# Fitting a minibinder to an Rrf2 family transcriptional regulator

The surface our binder covers belongs to a bacterial Rrf2 family transcriptional regulator. It is mostly helical, with a few loop residues, and it mixes a tryptophan, leucines, a valine and several glycines with polar and charged side chains.

The target sequence: MGLSSRVKYALLALLELASHPASAPPLTIGEITGRQAIPDRYLEQILTSLRRGGIVQSQRGSRGGYTLAREAWQVTLLEIVVLVDGDRKETESNETPTIERDIVREIWEQASGQAQAVLGRYTLQNLVQKRDARKQKNPMYYI

The starting minibinder, 63 residues long: SKTRRRLDELDAAFDSVEPIDYNLFAALLRIIIPKTKSDANRAYAQGLLDRIEPKIRAYMAAQ

Here is the predicted structure of the unmutated complex.
């Protein structure tokens, strides 16, 4: 489980949505891509996956766009990764496992479990807080 | 089933989940709910999710 381009773009899009005032009109794809250089093709697919997973909601029409469907503190990074890249299932189907295959699987599952624990401890709200803290410490983000 | 076994493990661990892991616990349930084809397993997962959500809300309010 690593940081794919799809996951990176999903996190960037969600940071824009989480920072968007609840009282403002929903963010359009064009507004999101204008703030973060996300290829349009990726963003449309990502938002579809996030909507199906109940993380974002969409509104059609001339004033349509996207908003968060749940509070930022309710959305973990683990959920985002799974929705966007899918939960990686082992594609290998071995009828008779070997000792060597079992050892490799066990180590990889241990590493994956640790990654899931980390991703499950961070929420979208945590990312927003980290961004805001860094903007205070580096005024270049305001220039 | 693998899904039922996973849910039984989560259920058994419910009372021992540390606050730092509440969101992970909920995330695992939210991943199961849309994927399972079993109405019983979906209800089981939703029940656990409904029980952990107030704990998450209380923990976040205390931060």
């Amino acid at each position: 489980m690593g940081l794919s381009s799809r996951v990176k773009y999903a996190l960037l899009a969600l940071l824009e949505l989480a920072s968007h005032p609840a009282s403002a009109p929903p963010l359009t794809i064009g507004e999101i891509t204008g703030r973060q250089a996300i290829p349009d093709r990726y963003l449309e697919q990502i938002l579809t996956s996030l909507r199906r997973g109940g993380i974002v909601q969409s509104q059609r029409g001339s004033r349509g766009g996207y908003t968060l469907a749940r509070e930022a503190w309710q959305v973990t990074l683990l959920e985002i990764v799974v929705l966007v890249d899918g939960d990686r299932k082992e594609t290998e189907s071995n009828e008779t496992p070997t000792i060597e295959r079992d050892i490799v699987r066990e180590i990889w599952e241990q590493a994956s479990g640790q990654a899931q624990a980390v991703l499950g401890r961070y929420t979208l709200q945590n990312l927003v807080q980290k961004r805001d803290a860094r903007k205070q410490k580096n005024p270049m983000y305001y220039i | 089933s693998k899904t039922r076994r996973r849910l039984d493990e989560l259920d058994a661990a419910f009372d021992s989940v540390e606050p730092i892991d509440y969101n992970l616990f909920a995330a695992l349930l939210r991943i199961i709910i849309p994927k399972t084809k079993s109405d019983a397993n979906r209800a089981y997962a939703q029940g656990l999710l409904d029980r952990i959500e107030p704990k998450i809300r209380a923990y976040m309010a205390a931060q």

Nothing here is measured: all structures and binding outcomes are computational predictions. Each design is made from the best one so far, called the template, and compared with it.

## P34Y

Is the design a worse binder after P34Y? No, it is predicted to bind better. The starting binder cannot be placed reliably on the target, whereas the new Y34, in binder helix 2, rests against target R52, G53 and L83. Tyrosine offers a broad ring, and removing proline may also steady the helix; either could explain the gain. This design becomes the template.

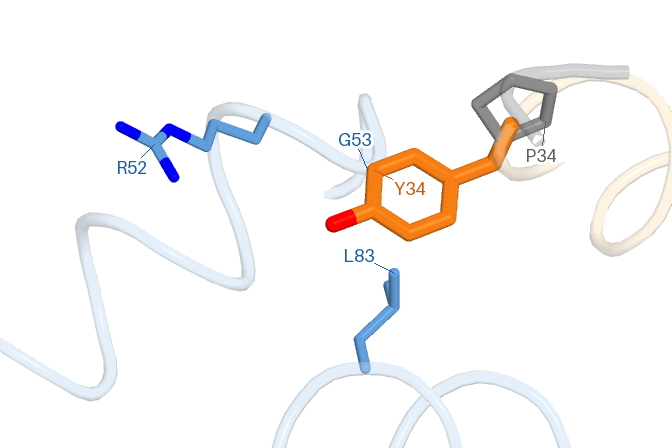
P34Y beside target R52, G53 and L83, with the old side chain gray, the new one orange and target residues blue. Each close-up shows one of several predicted models, with close polar atoms joined by dashes; only those that persist from model to model count as bonds in the text.

## R57K

Would R57K strengthen the binder's grip? No, predicted binding stays roughly where it was. In binder helix 3, R57 lies against target W73, which lysine only grazes. Arginine's flat end suits an aromatic ring, but the reduced contact seems to cost little here. The template keeps arginine.

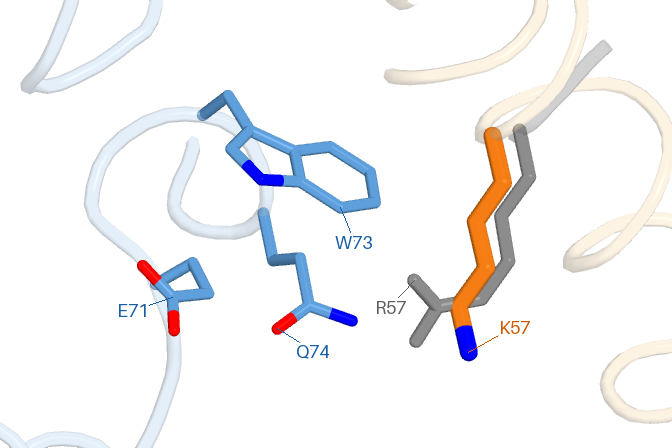
R57K with target E71, W73 and Q74.

## N23D and I31L

Do N23D and I31L together disrupt association with the target? Yes, predicted association is severely disrupted, and both are dropped. In the template's helix 2, N23 brushes target W73, T76, G120 and T123, while I31 nestles against target L78 and V82. Afterwards the binder has no dependable placement. The new negative charge or the shifted side-chain branch could be responsible, and we cannot separate them.

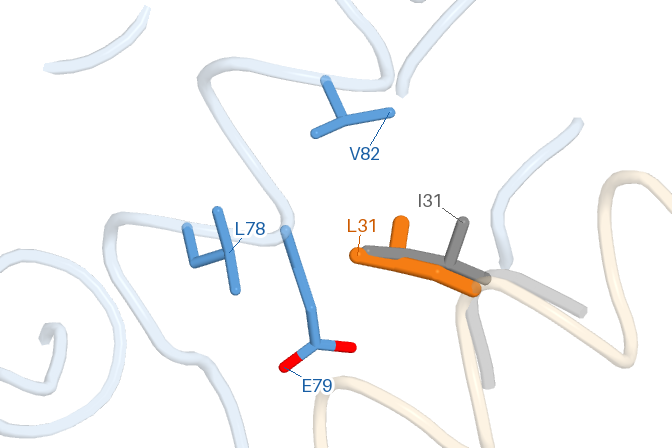
I31L with target L78, E79 and V82.

## R30Y

Is it true that R30Y would impair recognition of the target? Not true; predicted recognition stays steady. R30, in binder helix 2, leans on target R70 despite their shared positive charge and hydrogen-bonds to the backbone of target Q74. Tyrosine contacts target R70 and E79, but binder A27 loses its packing with E79, and binder Y34 with target R52. Gains and losses may cancel, and the template stands.

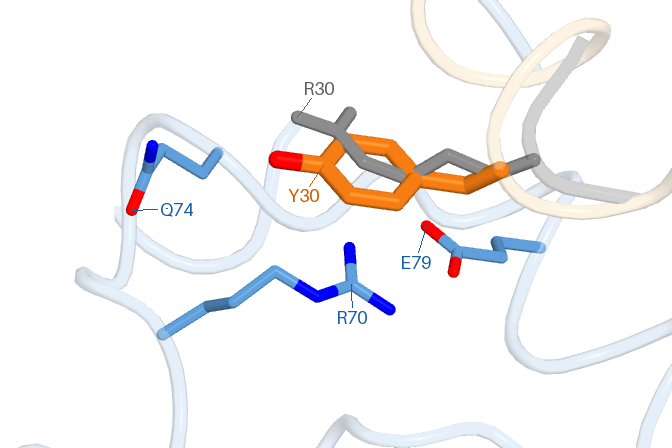
R30Y with target R70, Q74 and E79.

## R30H

Does R30H favour binding or disfavour it? The prediction is that it disfavours it. Where arginine meets target R70 and Q74, histidine leaves the binder without a trustworthy position. Since tyrosine is tolerated, lost charge alone seems an unlikely cause; shorter reach may matter. We keep R30.

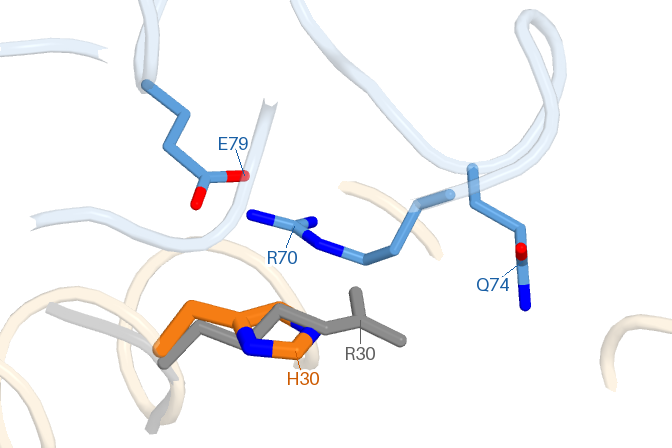
R30H with target R70, Q74 and E79.

## K2A

Can you tell me whether K2A tends to improve or spoil binding? It seems to do neither in the prediction. K2, in binder helix 1, forms a salt bridge with target E90, while alanine makes no lasting contact. That bridge appears dispensable, but the substitution is not carried forward.

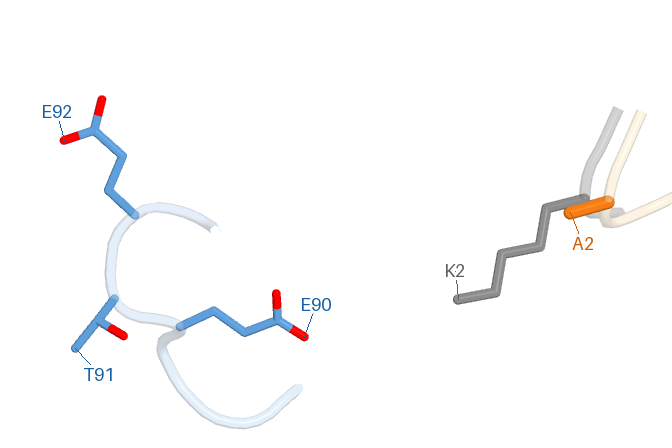
K2A with target E90, T91 and E92.

## I20V

Does I20V make a worse binder than the template? No, it is expected to bind about the same. I20, in binder helix 2, sits against target R121, and the smaller valine scarcely reaches it. This packing apparently contributes little, and the template is unchanged.

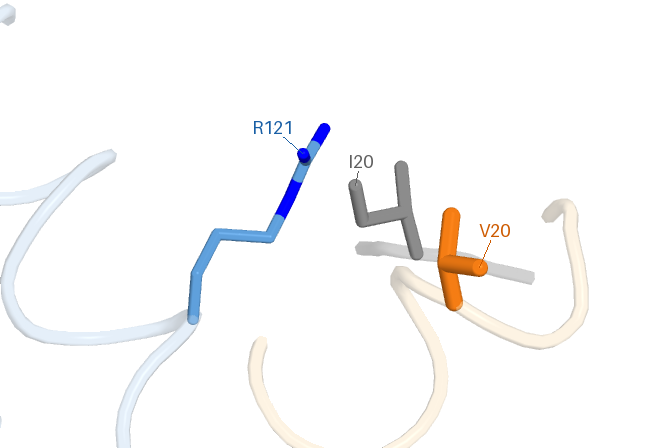
I20V with target R121.

## I20L

Would I20L tighten the grip? No, modelled binding hardly moves. Leucine is as large as isoleucine but branches differently, and it only skims target R121. Again the looser contact carries no clear penalty, and I20 stays.

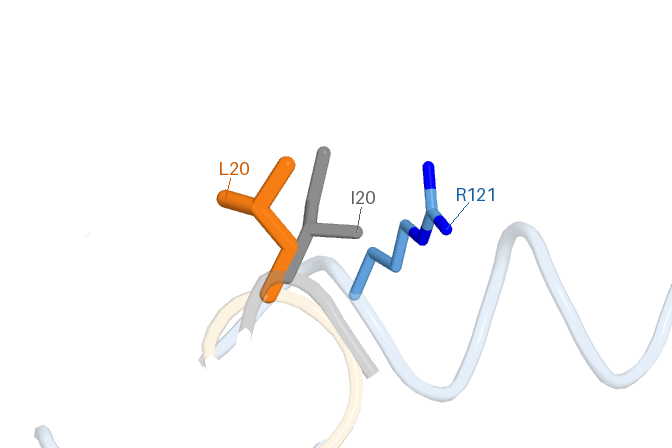
I20L with target R121.

## I20W and E53N

Do I20W and E53N disrupt association? No, computed association is essentially unaffected. For all its bulk, tryptophan makes only glancing contact with target R121. In binder helix 3, E53 lightly touches target Q74, and asparagine finds no steady partner. Neither original contact looks decisive in this template, though opposing effects could cancel. Neither substitution is kept.

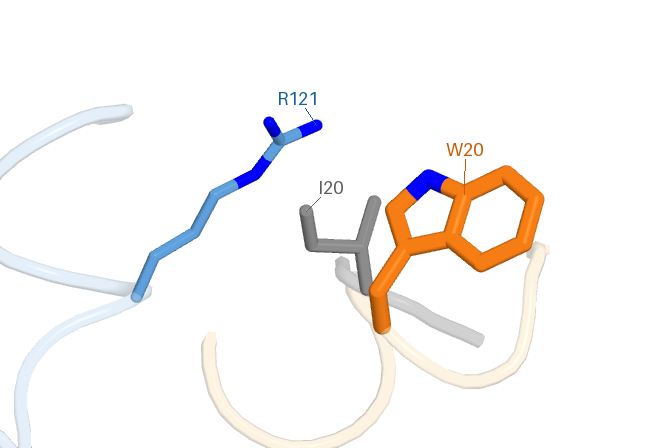
I20W with target R121.

## D21N

Is it true that D21N would impair recognition? Not true; recognition is predicted to hold steady. D21, in binder helix 2, forms a salt bridge with target R121, which neutral asparagine merely brushes. Surface salt bridges compete with water and often yield little, which may apply here. The template retains D21.

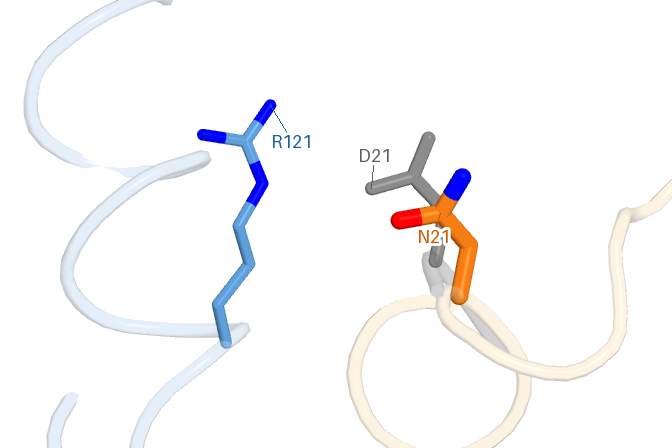
D21N with target R121.

## N23H and L24Y

Do N23H and L24Y favour binding or disfavour it? Together they are predicted to favour it. In binder helix 2, the faint contacts of N23 give way to a histidine that packs against target W73 and T123 and hydrogen-bonds to the W73 backbone.

Binder Y24 keeps leucine's packing and backbone-to-backbone hydrogen bond with target G120, and extends across target L78, Q116 and A117. Small residues such as glycine and alanine leave room for a ring to lie against a helix. Broader coverage plausibly explains the gain, although neither substitution can be credited alone. Both enter the template.

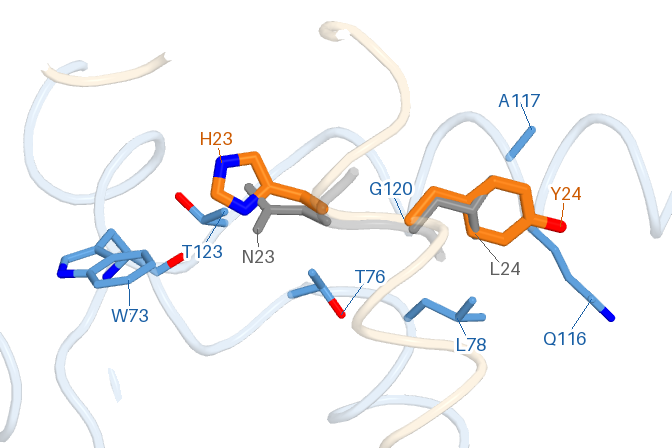
L24Y and N23H with target W73, T76, L78, Q116, A117, G120 and T123.

## P54A

Would you say P54A tends to improve binding or spoil it? It improves predicted binding greatly. Yet neither proline nor alanine at this position in binder helix 3 keeps any steady contact with the target. The changes lie elsewhere: binder E53 now packs against target W73 and hydrogen-bonds to target Q74, while binder A27 loses its packing with target E79.

Proline lacks the backbone hydrogen that a helix uses for bonding, whereas alanine forms helices readily. We may infer that a more regular helix presents the neighbouring E53 better. A54 joins the template.

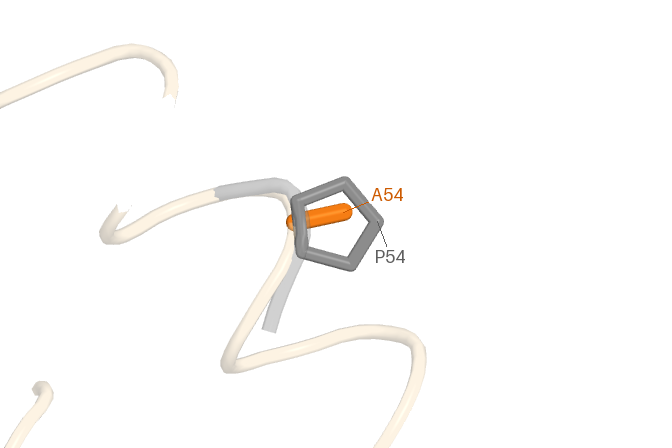
P54A, with no target residue close enough to be drawn.

## E53Q

Is the design a worse binder after E53Q? Yes, it is predicted to bind worse. Glutamine loses the packing with target W73 and the hydrogen bond to target Q74, which it now only grazes. The two side chains are similar in size, so glutamate's charged, hydrogen-bond-accepting end probably matters in this template. The earlier tolerance of E53N, alongside I20W, comes from a template lacking these interactions. E53 stays.

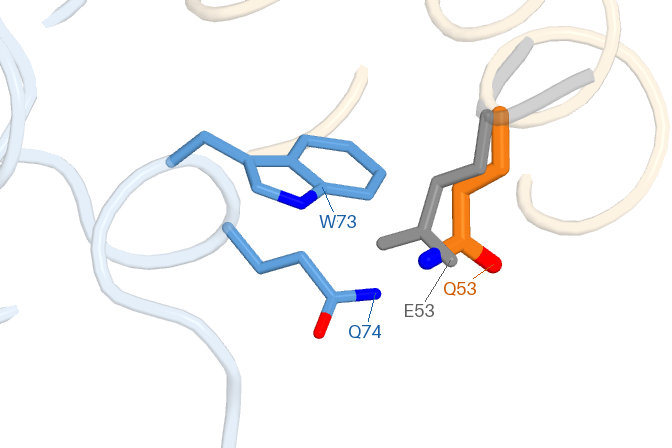
E53Q with target W73 and Q74.

## R30Q

Would R30Q strengthen the grip? No, it weakens the predicted grip sharply. In the current template, R30 lies against both target R70 and E79, and glutamine keeps only E79. Removing a positive charge beside R70 might look helpful, but the acidic E79 may offset that repulsion and suit a long, positive side chain. Arginine remains.

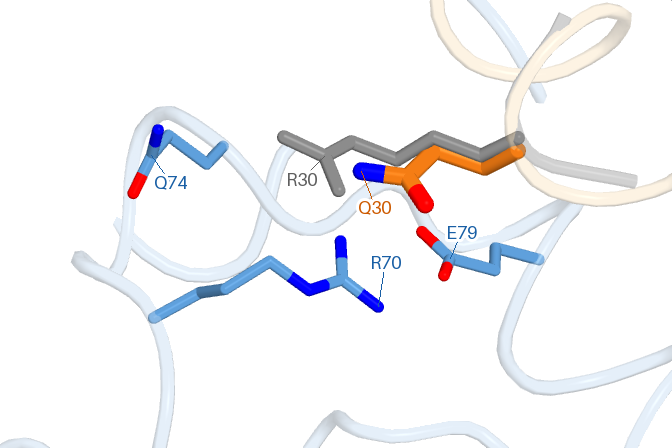
R30Q with target R70, Q74 and E79.

## Y34D

Does Y34D disrupt association? Yes, modelled association is badly disrupted. Binder Y34 covers target G53 and L83, whereas aspartate hardly reaches them or target R52. A short, charged side chain is probably a poor cover for this nonpolar patch, even with an arginine nearby. We keep tyrosine.

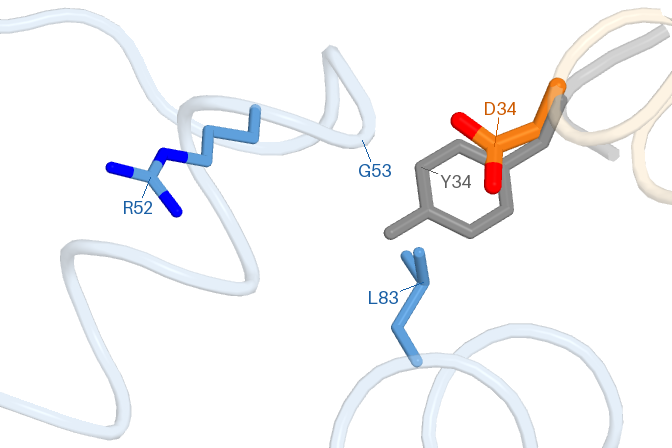
Y34D with target R52, G53 and L83.

## I31V and R57K

Is it true that I31V with R57K would impair recognition? True, predicted recognition is greatly impaired. Valine keeps isoleucine's contact with target V82 but loses target L78, which binder A27 now meets. Lysine, like arginine, rests on target W73.

Suspicion falls on the smaller valine, since R57K alone makes little difference earlier. That comparison uses another template, however, so the blame is uncertain. Both substitutions are discarded.

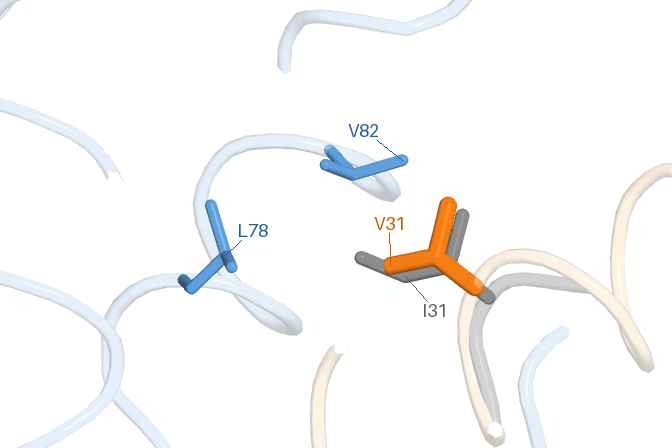
I31V with target L78 and V82.

## R30M

Does R30M favour binding or disfavour it? It strongly disfavours predicted binding. Methionine still lies against target R70 and E79 and removes the like-charge pairing, so packing does not explain the result. Arginine's attraction to E79 may be what is missing. The template is unchanged.

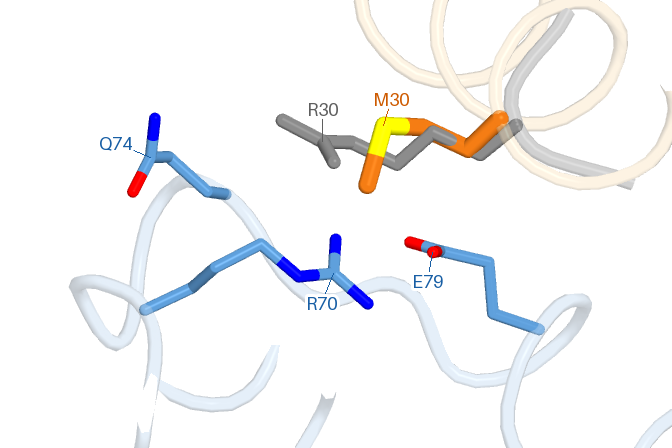
R30M with target R70, Q74 and E79.

## R30N

Can you tell me whether R30N tends to improve or spoil binding? It spoils computed binding by a wide margin. Like glutamine, asparagine keeps contact with target E79 and loses target R70. It lacks both arginine's reach and its charge, a combination this template seems to need. R30 stays.

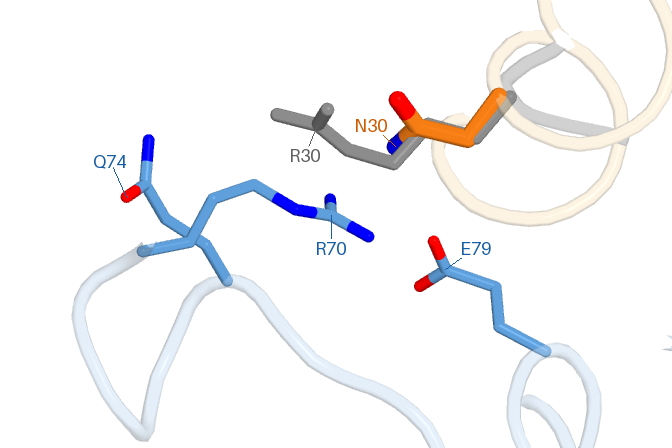
R30N with target R70, Q74 and E79.

## The resulting design

The best design carries P34Y, N23H, L24Y and P54A. It is predicted to bind far better than the start, and its interface is modelled with confidence.

Its sequence: SKTRRRLDELDAAFDSVEPIDYHYFAALLRIIIYKTKSDANRAYAQGLLDRIEAKIRAYMAAQ

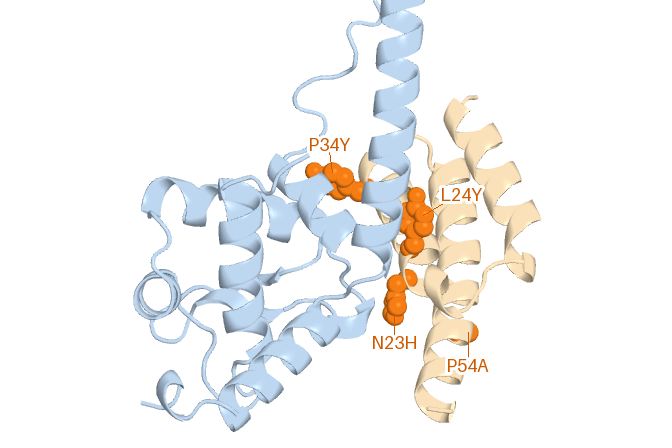
The whole final complex, with the target pale blue, the binder pale orange and the side chains that differ from the start as orange spheres.

## What this target wants from a binder

The predictions favour a binder whose helix 2 lays rings and nonpolar side chains along the target: Y34 over target G53 and L83, Y24 across target L78, Q116, A117 and G120, and H23 against target W73 and T123, the last two supported only as a pair. Between them, isoleucine at binder position 31 spans target L78 and V82. Designs with leucine or valine there fare far worse, though each carries a second substitution.

At binder position 30, the predictions favour arginine beside target R70 and E79, despite the like charge. Only tyrosine matches it, and that in an earlier template. In binder helix 3, E53, I56, R57 and M60 gather around target W73, with glutamate preferred at 53 for its bond to target Q74 and alanine preferred over proline at 54. Binder positions 2, 20 and 21 appear tolerant of the substitutions tried.

What the predictions discourage in the binder is proline at 34 or 54, aspartate at 34, glutamine at 53, and histidine, glutamine, methionine or asparagine at 30.